The target was a BON domain-containing protein from Gemmatimonadota, possibly a single domain of it: MMTPRVLLQTAYLALVLTAAGCAPRPRPSALVDRSQDERIRREVEARLVSEPSVDASRVRVVVNGGEVQLQGAVRGMGALQCAMTNAQLVRGVRLVIDLLVLERGPATAQCLAPRPAQPAATGAARGR

The starting design was a 79-residue minibinder: QKTPEEAFDIMAKAYEEFKRILRAAGIKDDAKKIALREEFFSYFREYFSPKGGPASPEDQEEAYKKIKELFERIRKLAQ

Predicted structure:
Amino acid sequence: MMTPRVLLQTAYLALVLTAAGCAPRPRPSALVDRSQDERIRREVEARLVSEPSVDASRVRVVVNGGEVQLQGAVRGMGALQCAMTNAQLVRGVRLVIDLLVLERGPATAQCLAPRPAQPAATGAARGR
Amino acid sequence: QKTPEEAFDIMAKAYEEFKRILRAAGIKDDAKKIALREEFFSYFREYFSPKGGPASPEDQEEAYKKIKELFERIRKLAQ
Repeated sequence: MMTPRVLLQTAYLALVLTAAGCAPRPRPSALVDRSQDERIRREVEARLVSEPSVDASRVRVVVNGGEVQLQGAVRGMGALQCAMTNAQLVRGVRLVIDLLVLERGPATAQCLAPRPAQPAATGAARGR
Repeated sequence: QKTPEEAFDIMAKAYEEFKRILRAAGIKDDAKKIALREEFFSYFREYFSPKGGPASPEDQEEAYKKIKELFERIRKLAQ
């Protein structure tokens, strides 16, 4: 009745229940807030999937403390800029880091996301 | 005259140099880094025609000059 196998199974089950209570939450780094990172990753990925100029299957999105790294490859500067813009527009993104390989392709591309406003020409007489 | 492939290679190298210079400058203001990147992109686009081939040699020379001036401005921000 109380075989070694049954005792081992009972102890294993009790250990699992105890372990669940002993790991209630991982403590984050004191200096890095990662509470929004999974939402940011999902939203950046969803934006990239919606862009015709960006092959989202070739782009990996890594988020740490609101910093977004884009890894992989894009074809042309237009697609690169479009991917960067989409990531930057997600709420809570602090910075986008380009770790993409830029492959040959169009210098411009249609991008559904609005381009960030460019700064006005510097100084009077443009070329100041 | 540059071929489309040569024009792309020149500008891709310029973008890699831009990233190195921007990182070396140590700028902490994220909004300023975004604005500098957008300025570089505008000059990158000027290097090509609206249809994607190389721009005229004159337009390419002007765009590249603007890029070099941008690099010097960024180096000065680094002190």

The target's site combined nonpolar residues (M77, L80, M84, L95, L102) with two glutamines (Q81, Q88), the acidic D98 and several arginines (R94, R104, R115). Binder helix 1 ran from the target's R104 to its D98, while helix 2 stretched from R94 across the M77–Q88 region to A107. Every structure and outcome described here was computed, by predicting the complex and assessing its interface, and none was measured. Each mutant was made from the best design so far, the incumbent, and compared with it.

The first replacement, E38L in helix 2, was predicted to make the design bind far more weakly. The glutamate had rested against target P116, but with leucine the binder could not be placed reliably. Losing an acid near target R115 may have been costly, although no salt bridge had joined them.

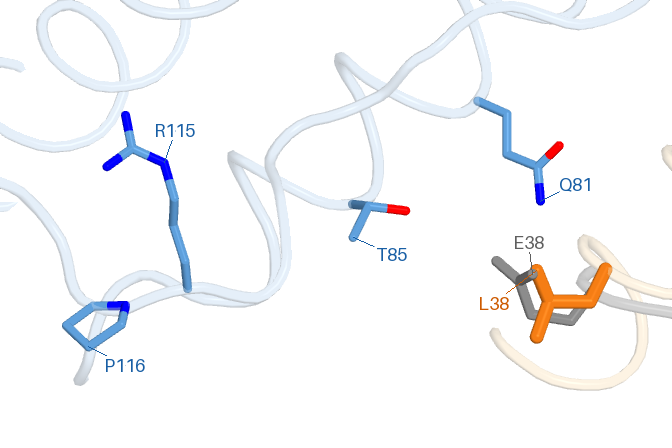
E38L near target R115 and P116, with the old side chain gray, the new one orange and target residues blue. Here and below, any dashes link polar atoms that lie close in one sampled model; some don't hold up in repeat predictions, and the text doesn't count them.

At the same position, E38D gave a mutant predicted to bind more tightly, and it became the incumbent. Aspartate kept the charge on a shorter side chain and only grazed target P116. The contacts did not explain the gain, but together with the leucine result it suggested that a compact acid suited this spot.

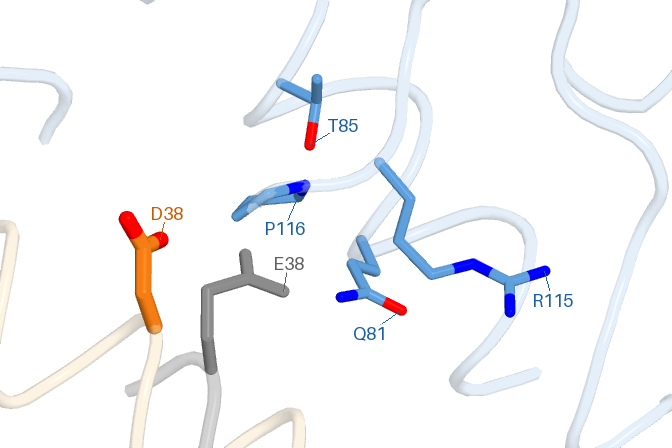
E38D with target Q81, T85, R115 and P116.

The pair I34K and R37H, both in helix 2, was predicted to bind much more weakly. Binder I34 had lain against target Q88 and L95, while R37 had touched M84 and hydrogen-bonded to Q88 and the V96 backbone. No dependable arrangement emerged for the mutant. Histidine probably lacked the reach for arginine's bonds, but either replacement could have been responsible.

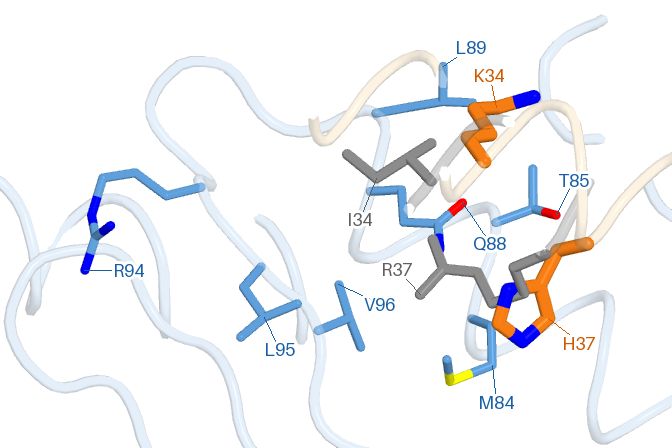
I34K and R37H among target M84, Q88, L95 and V96.

With E5D, early in helix 1, predicted binding became tighter, and the replacement was kept. Glutamate had simply leaned on target R104. Aspartate preserved that contact and added a salt bridge and a backbone hydrogen bond. Since the charge was unchanged, the shorter side chain presumably positioned it better.

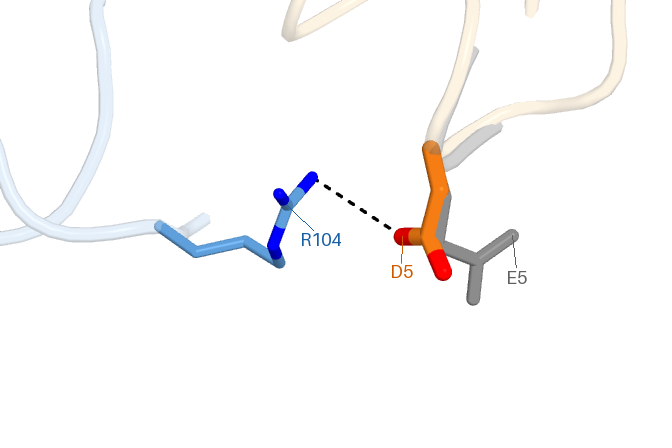
E5D beside target R104.

A mutant combining A12F and Y15F in helix 1 was predicted to bind far more weakly, and its placement was uncertain. Binder A12 had just reached target L102, while Y15 had contacted M77, L80 and D98, hydrogen-bonding to the last. Phenylalanine may have crowded position 12, and at 15 it lacked the hydroxyl for that bond. The two effects could not be separated.

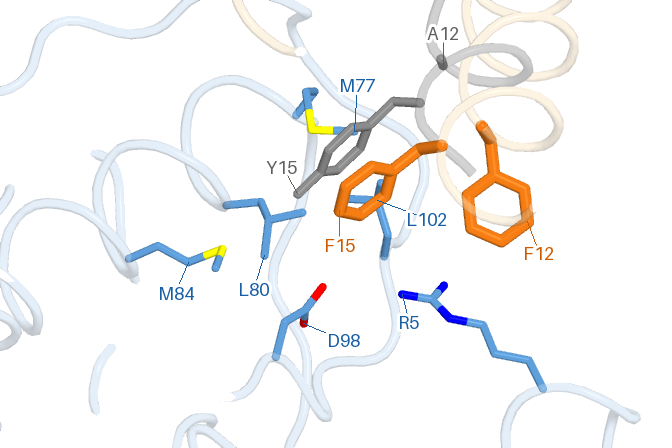
A12F and Y15F with target M77, L80, D98 and L102.

Next came F48L in helix 2 and G52D in the following loop, which together made predicted binding much weaker. Binder F48 had sat against target A107, and G52 had brushed A107 and T108, but neither new residue held a consistent contact. The binder moved, gaining some packing elsewhere but losing, among other contacts, the salt bridge from its D30 to target R94. The ring at 48 may have steadied the whole helix, though replacing a flexible glycine could also have mattered.

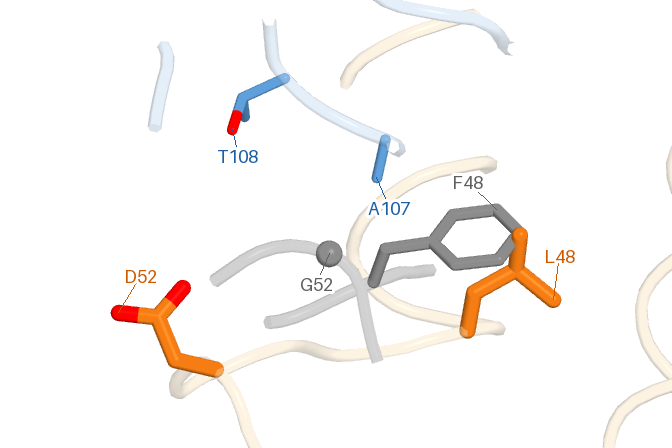
F48L and G52D near target A107 and T108.

The mutant carrying D5Q in helix 1 and F44Y in helix 2 was predicted to bind more weakly. Tyrosine retained the packing against target M77 and added hydrogen bonds to the backbones of M77 and A107. Neutral glutamine, however, had only a hydrogen bond to target R104 in place of aspartate's fuller grip. That loss plausibly outweighed anything the tyrosine offered.

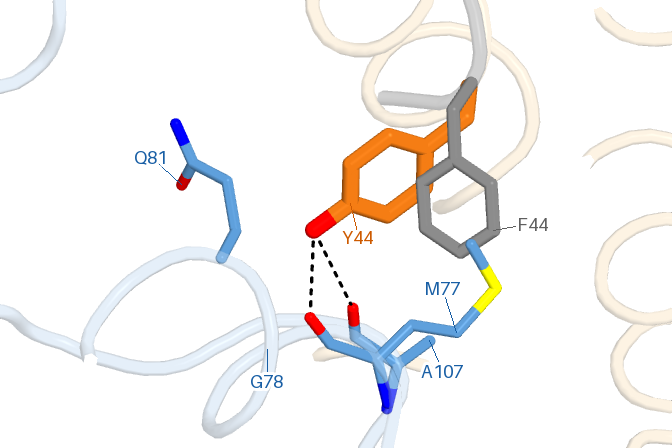
F44Y with target M77, G78, Q81 and A107.

R23K, in helix 1, left predicted binding essentially unchanged, so the incumbent stayed. Neither side chain engaged the target consistently, and both were positively charged.

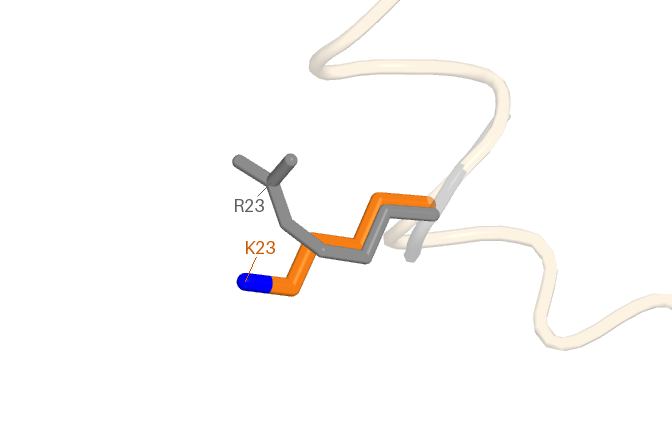
R23K, with no target residue near enough to be drawn.

After F41Q, in the middle of helix 2, the design was predicted to bind far more weakly. Phenylalanine had contacted target M77 and Q81, whereas glutamine kept only Q81. The binder also shifted, losing the backbone hydrogen bond from its D5 to target R104 and the contact of its D38 with P116. A polar amide was apparently a poor substitute for a large nonpolar ring at the centre of the interface.

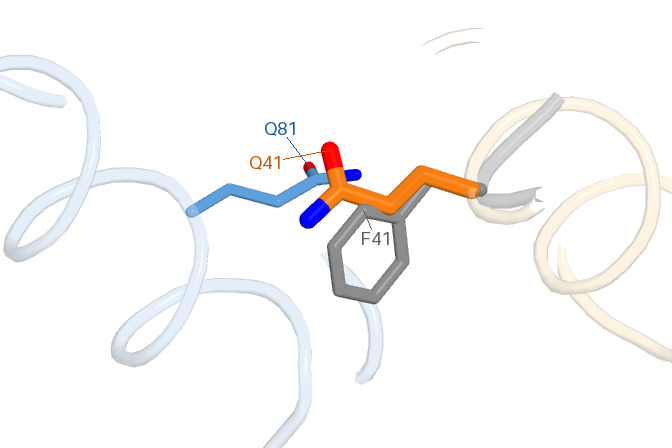
F41Q beside target Q81, with the old binder superimposed on the new pose.

Two helix 2 replacements, I34T and F44A, produced a mutant predicted to bind more tightly, and both were carried forward. Threonine gave up isoleucine's contact with target L95 but stayed against Q88 and hydrogen-bonded to it. Alanine scarcely reached target M77, which binder Y15 also stopped touching, while binder F41 gained packing with L80 and R45 with Q81. The gain might have come from the new hydrogen bond, from room to settle once the ring was gone, or from both.

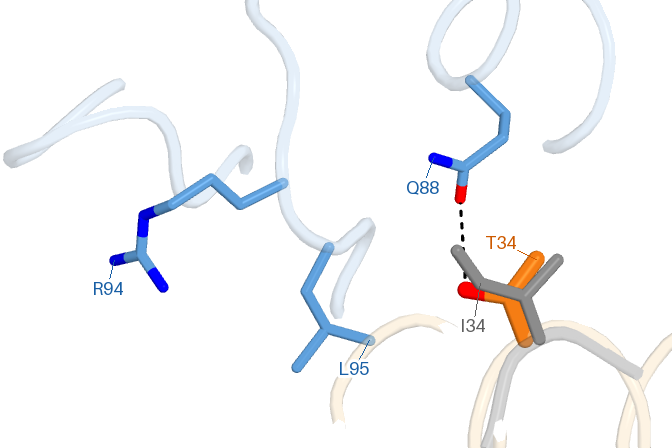
I34T with target Q88, R94 and L95.

The loop mutant K51H was predicted to bind about as tightly as the incumbent and was not adopted. Lysine and histidine each only skimmed target T108, so little seemed to depend on the choice.

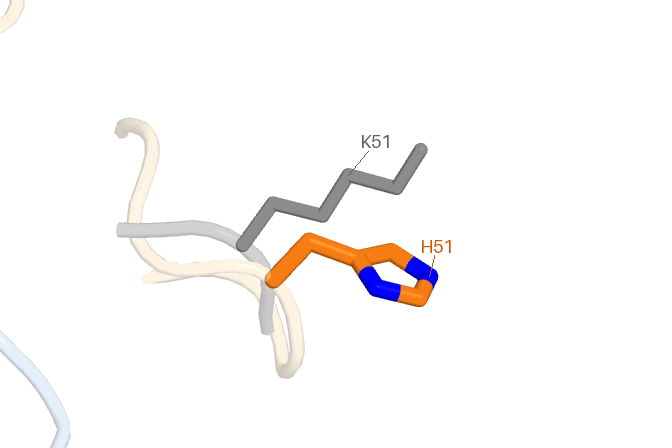
K51H, with no target residue within drawing distance.

D30Q in helix 2, together with S49H in the loop beyond it, led to much weaker predicted binding. Binder D30 had formed a salt bridge with target R94, despite lying near the acidic E67. Glutamine stayed on L95 but bonded to Q88 instead, and H49 lost serine's faint contact with target T108. The binder changed position, and its R37 lost the hydrogen bonds to target Q88 and V96. The missing salt bridge was a likely cause, though D30Q was never tested alone.

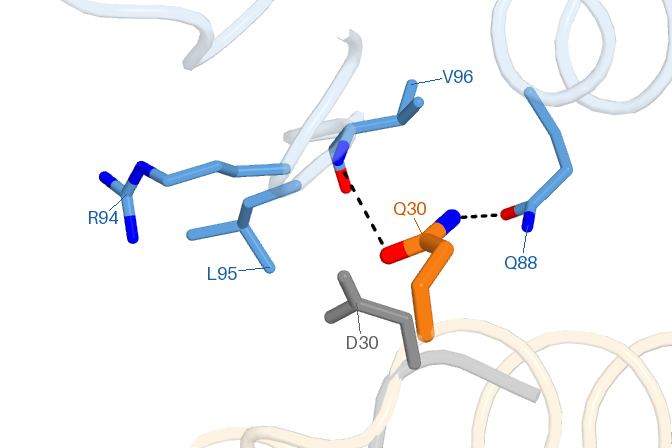
D30Q near target Q88, R94, L95 and V96, with the old binder overlaid on the new pose.

When F8Y in helix 1 was paired with D38S in helix 2, the mutant was predicted to bind far more weakly. Binder F8 had nestled against target L102, E103 and R104, and D38 had touched P116. The new complex was too uncertain to show whether the added ring hydroxyl or the lost acid mattered more.

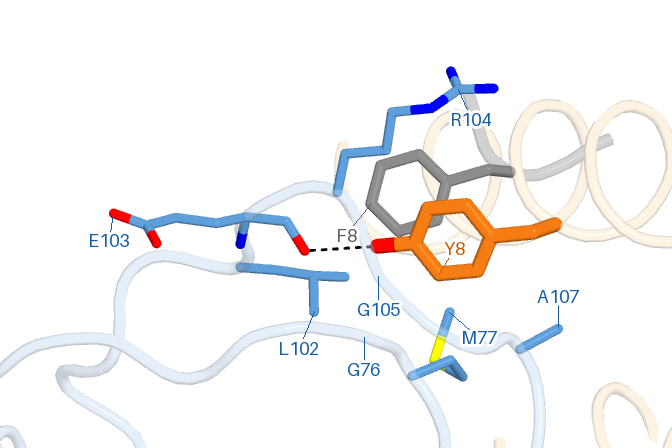
F8Y among target M77, L102, E103, R104 and A107.

F8Y on its own was also predicted to bind far more weakly. Tyrosine hydrogen-bonded to the backbone of target E103 but lost the packing against L102 and E103, and nearby binder D5 lost its packing and backbone hydrogen bond with target R104. Accommodating the hydroxyl seemed to disturb a close fit. This replacement could thus have accounted for the previous result, leaving the effect of D38S unknown.

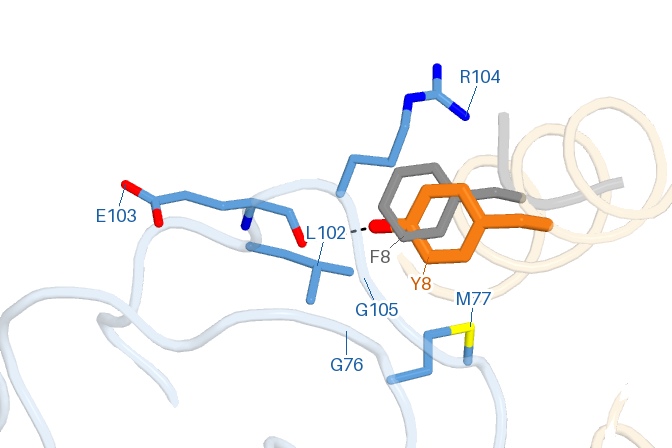
F8Y with target M77, L102, E103 and R104.

For D5W in helix 1 with D38I in helix 2, the prediction was much weaker binding, with no trustworthy placement. Both acids gave way to bulkier nonpolar residues. Tryptophan could not reproduce the salt bridge to target R104, and isoleucine near target P116 resembled the earlier leucine, so both may have contributed.

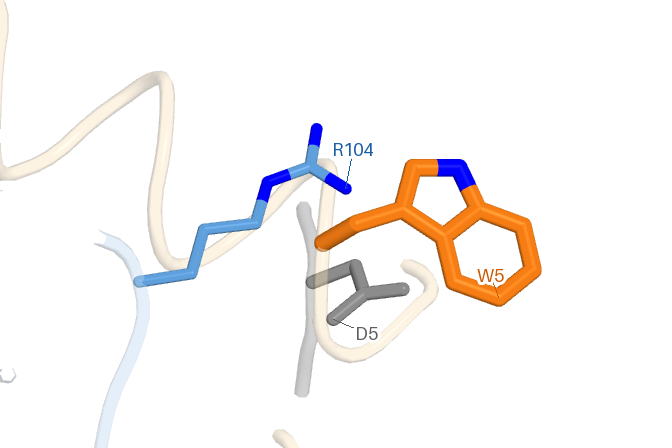
D5W beside target R104.

Y15W in helix 1 and R45E in helix 2 yielded a mutant predicted to bind more tightly, which replaced the incumbent. Tryptophan kept tyrosine's packing against target L80 and D98 and the hydrogen bond to D98, and its larger ring also reached M84. At 45, arginine had hydrogen-bonded to target Q81 but sat near the positive R115. Glutamate gave up Q81 and formed a salt bridge with R115. Elsewhere, binder K19 and F41 gained packing with target D98 and M84 respectively, although binder E16 came near the like-charged D98. Broader packing and a better charge match were both plausible reasons, and neither was isolated.

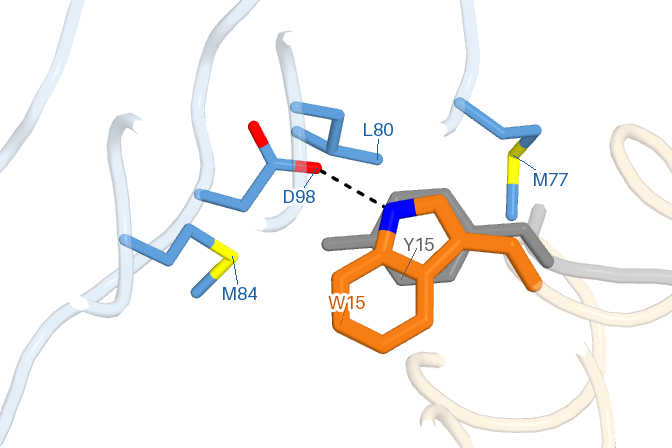
Y15W with target M77, L80, M84 and D98.

That mutant was the best overall. It carried E5D, Y15W, I34T, E38D, F44A and R45E, and was predicted to bind far more tightly than the starting design, through a confidently modelled interface.

Its sequence was: QKTPDEAFDIMAKAWEEFKRILRAAGIKDDAKKTALRDEFFSYAEEYFSPKGGPASPEDQEEAYKKIKELFERIRKLAQ

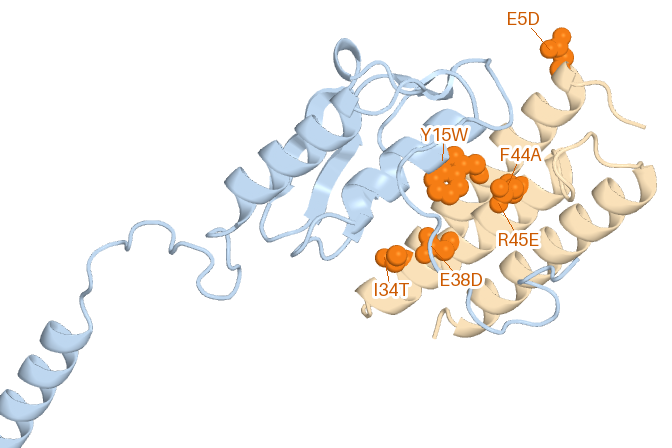
The whole final complex, with the target pale blue, the binder pale orange and side chains that differ from the start as orange spheres.

Against this target, the predictions favored aromatic side chains over the nonpolar surface: binder F8 against target M77 and L102–R104, W15 against L80 and M84, F41 against L80, Q81 and M84, and F48 against M77 and A107. The evidence was clearest at 8 and 41, where single, more polar replacements were very costly. At 15, the retained rings could both donate a hydrogen bond to target D98. A ring was not needed at 44, where alanine served in the company of T34.

Around that core, the predictions favored acids facing the target's arginines: binder D5 and D9 at R104, D30 at R94 and E45 at R115. Aspartate did better than glutamate at both 5 and 38. Binder K19 paired with target D98, while binder T34 and R37 hydrogen-bonded to target Q88. The changes tried at 23 and 51 made little difference. The predictions argued against nonpolar residues at 38 and, from paired replacements only, against removing the acids at 5 and 30, enlarging 12 or shortening 37. Nor did they reward every new hydrogen bond, as the one gained at 8 came at the expense of close packing.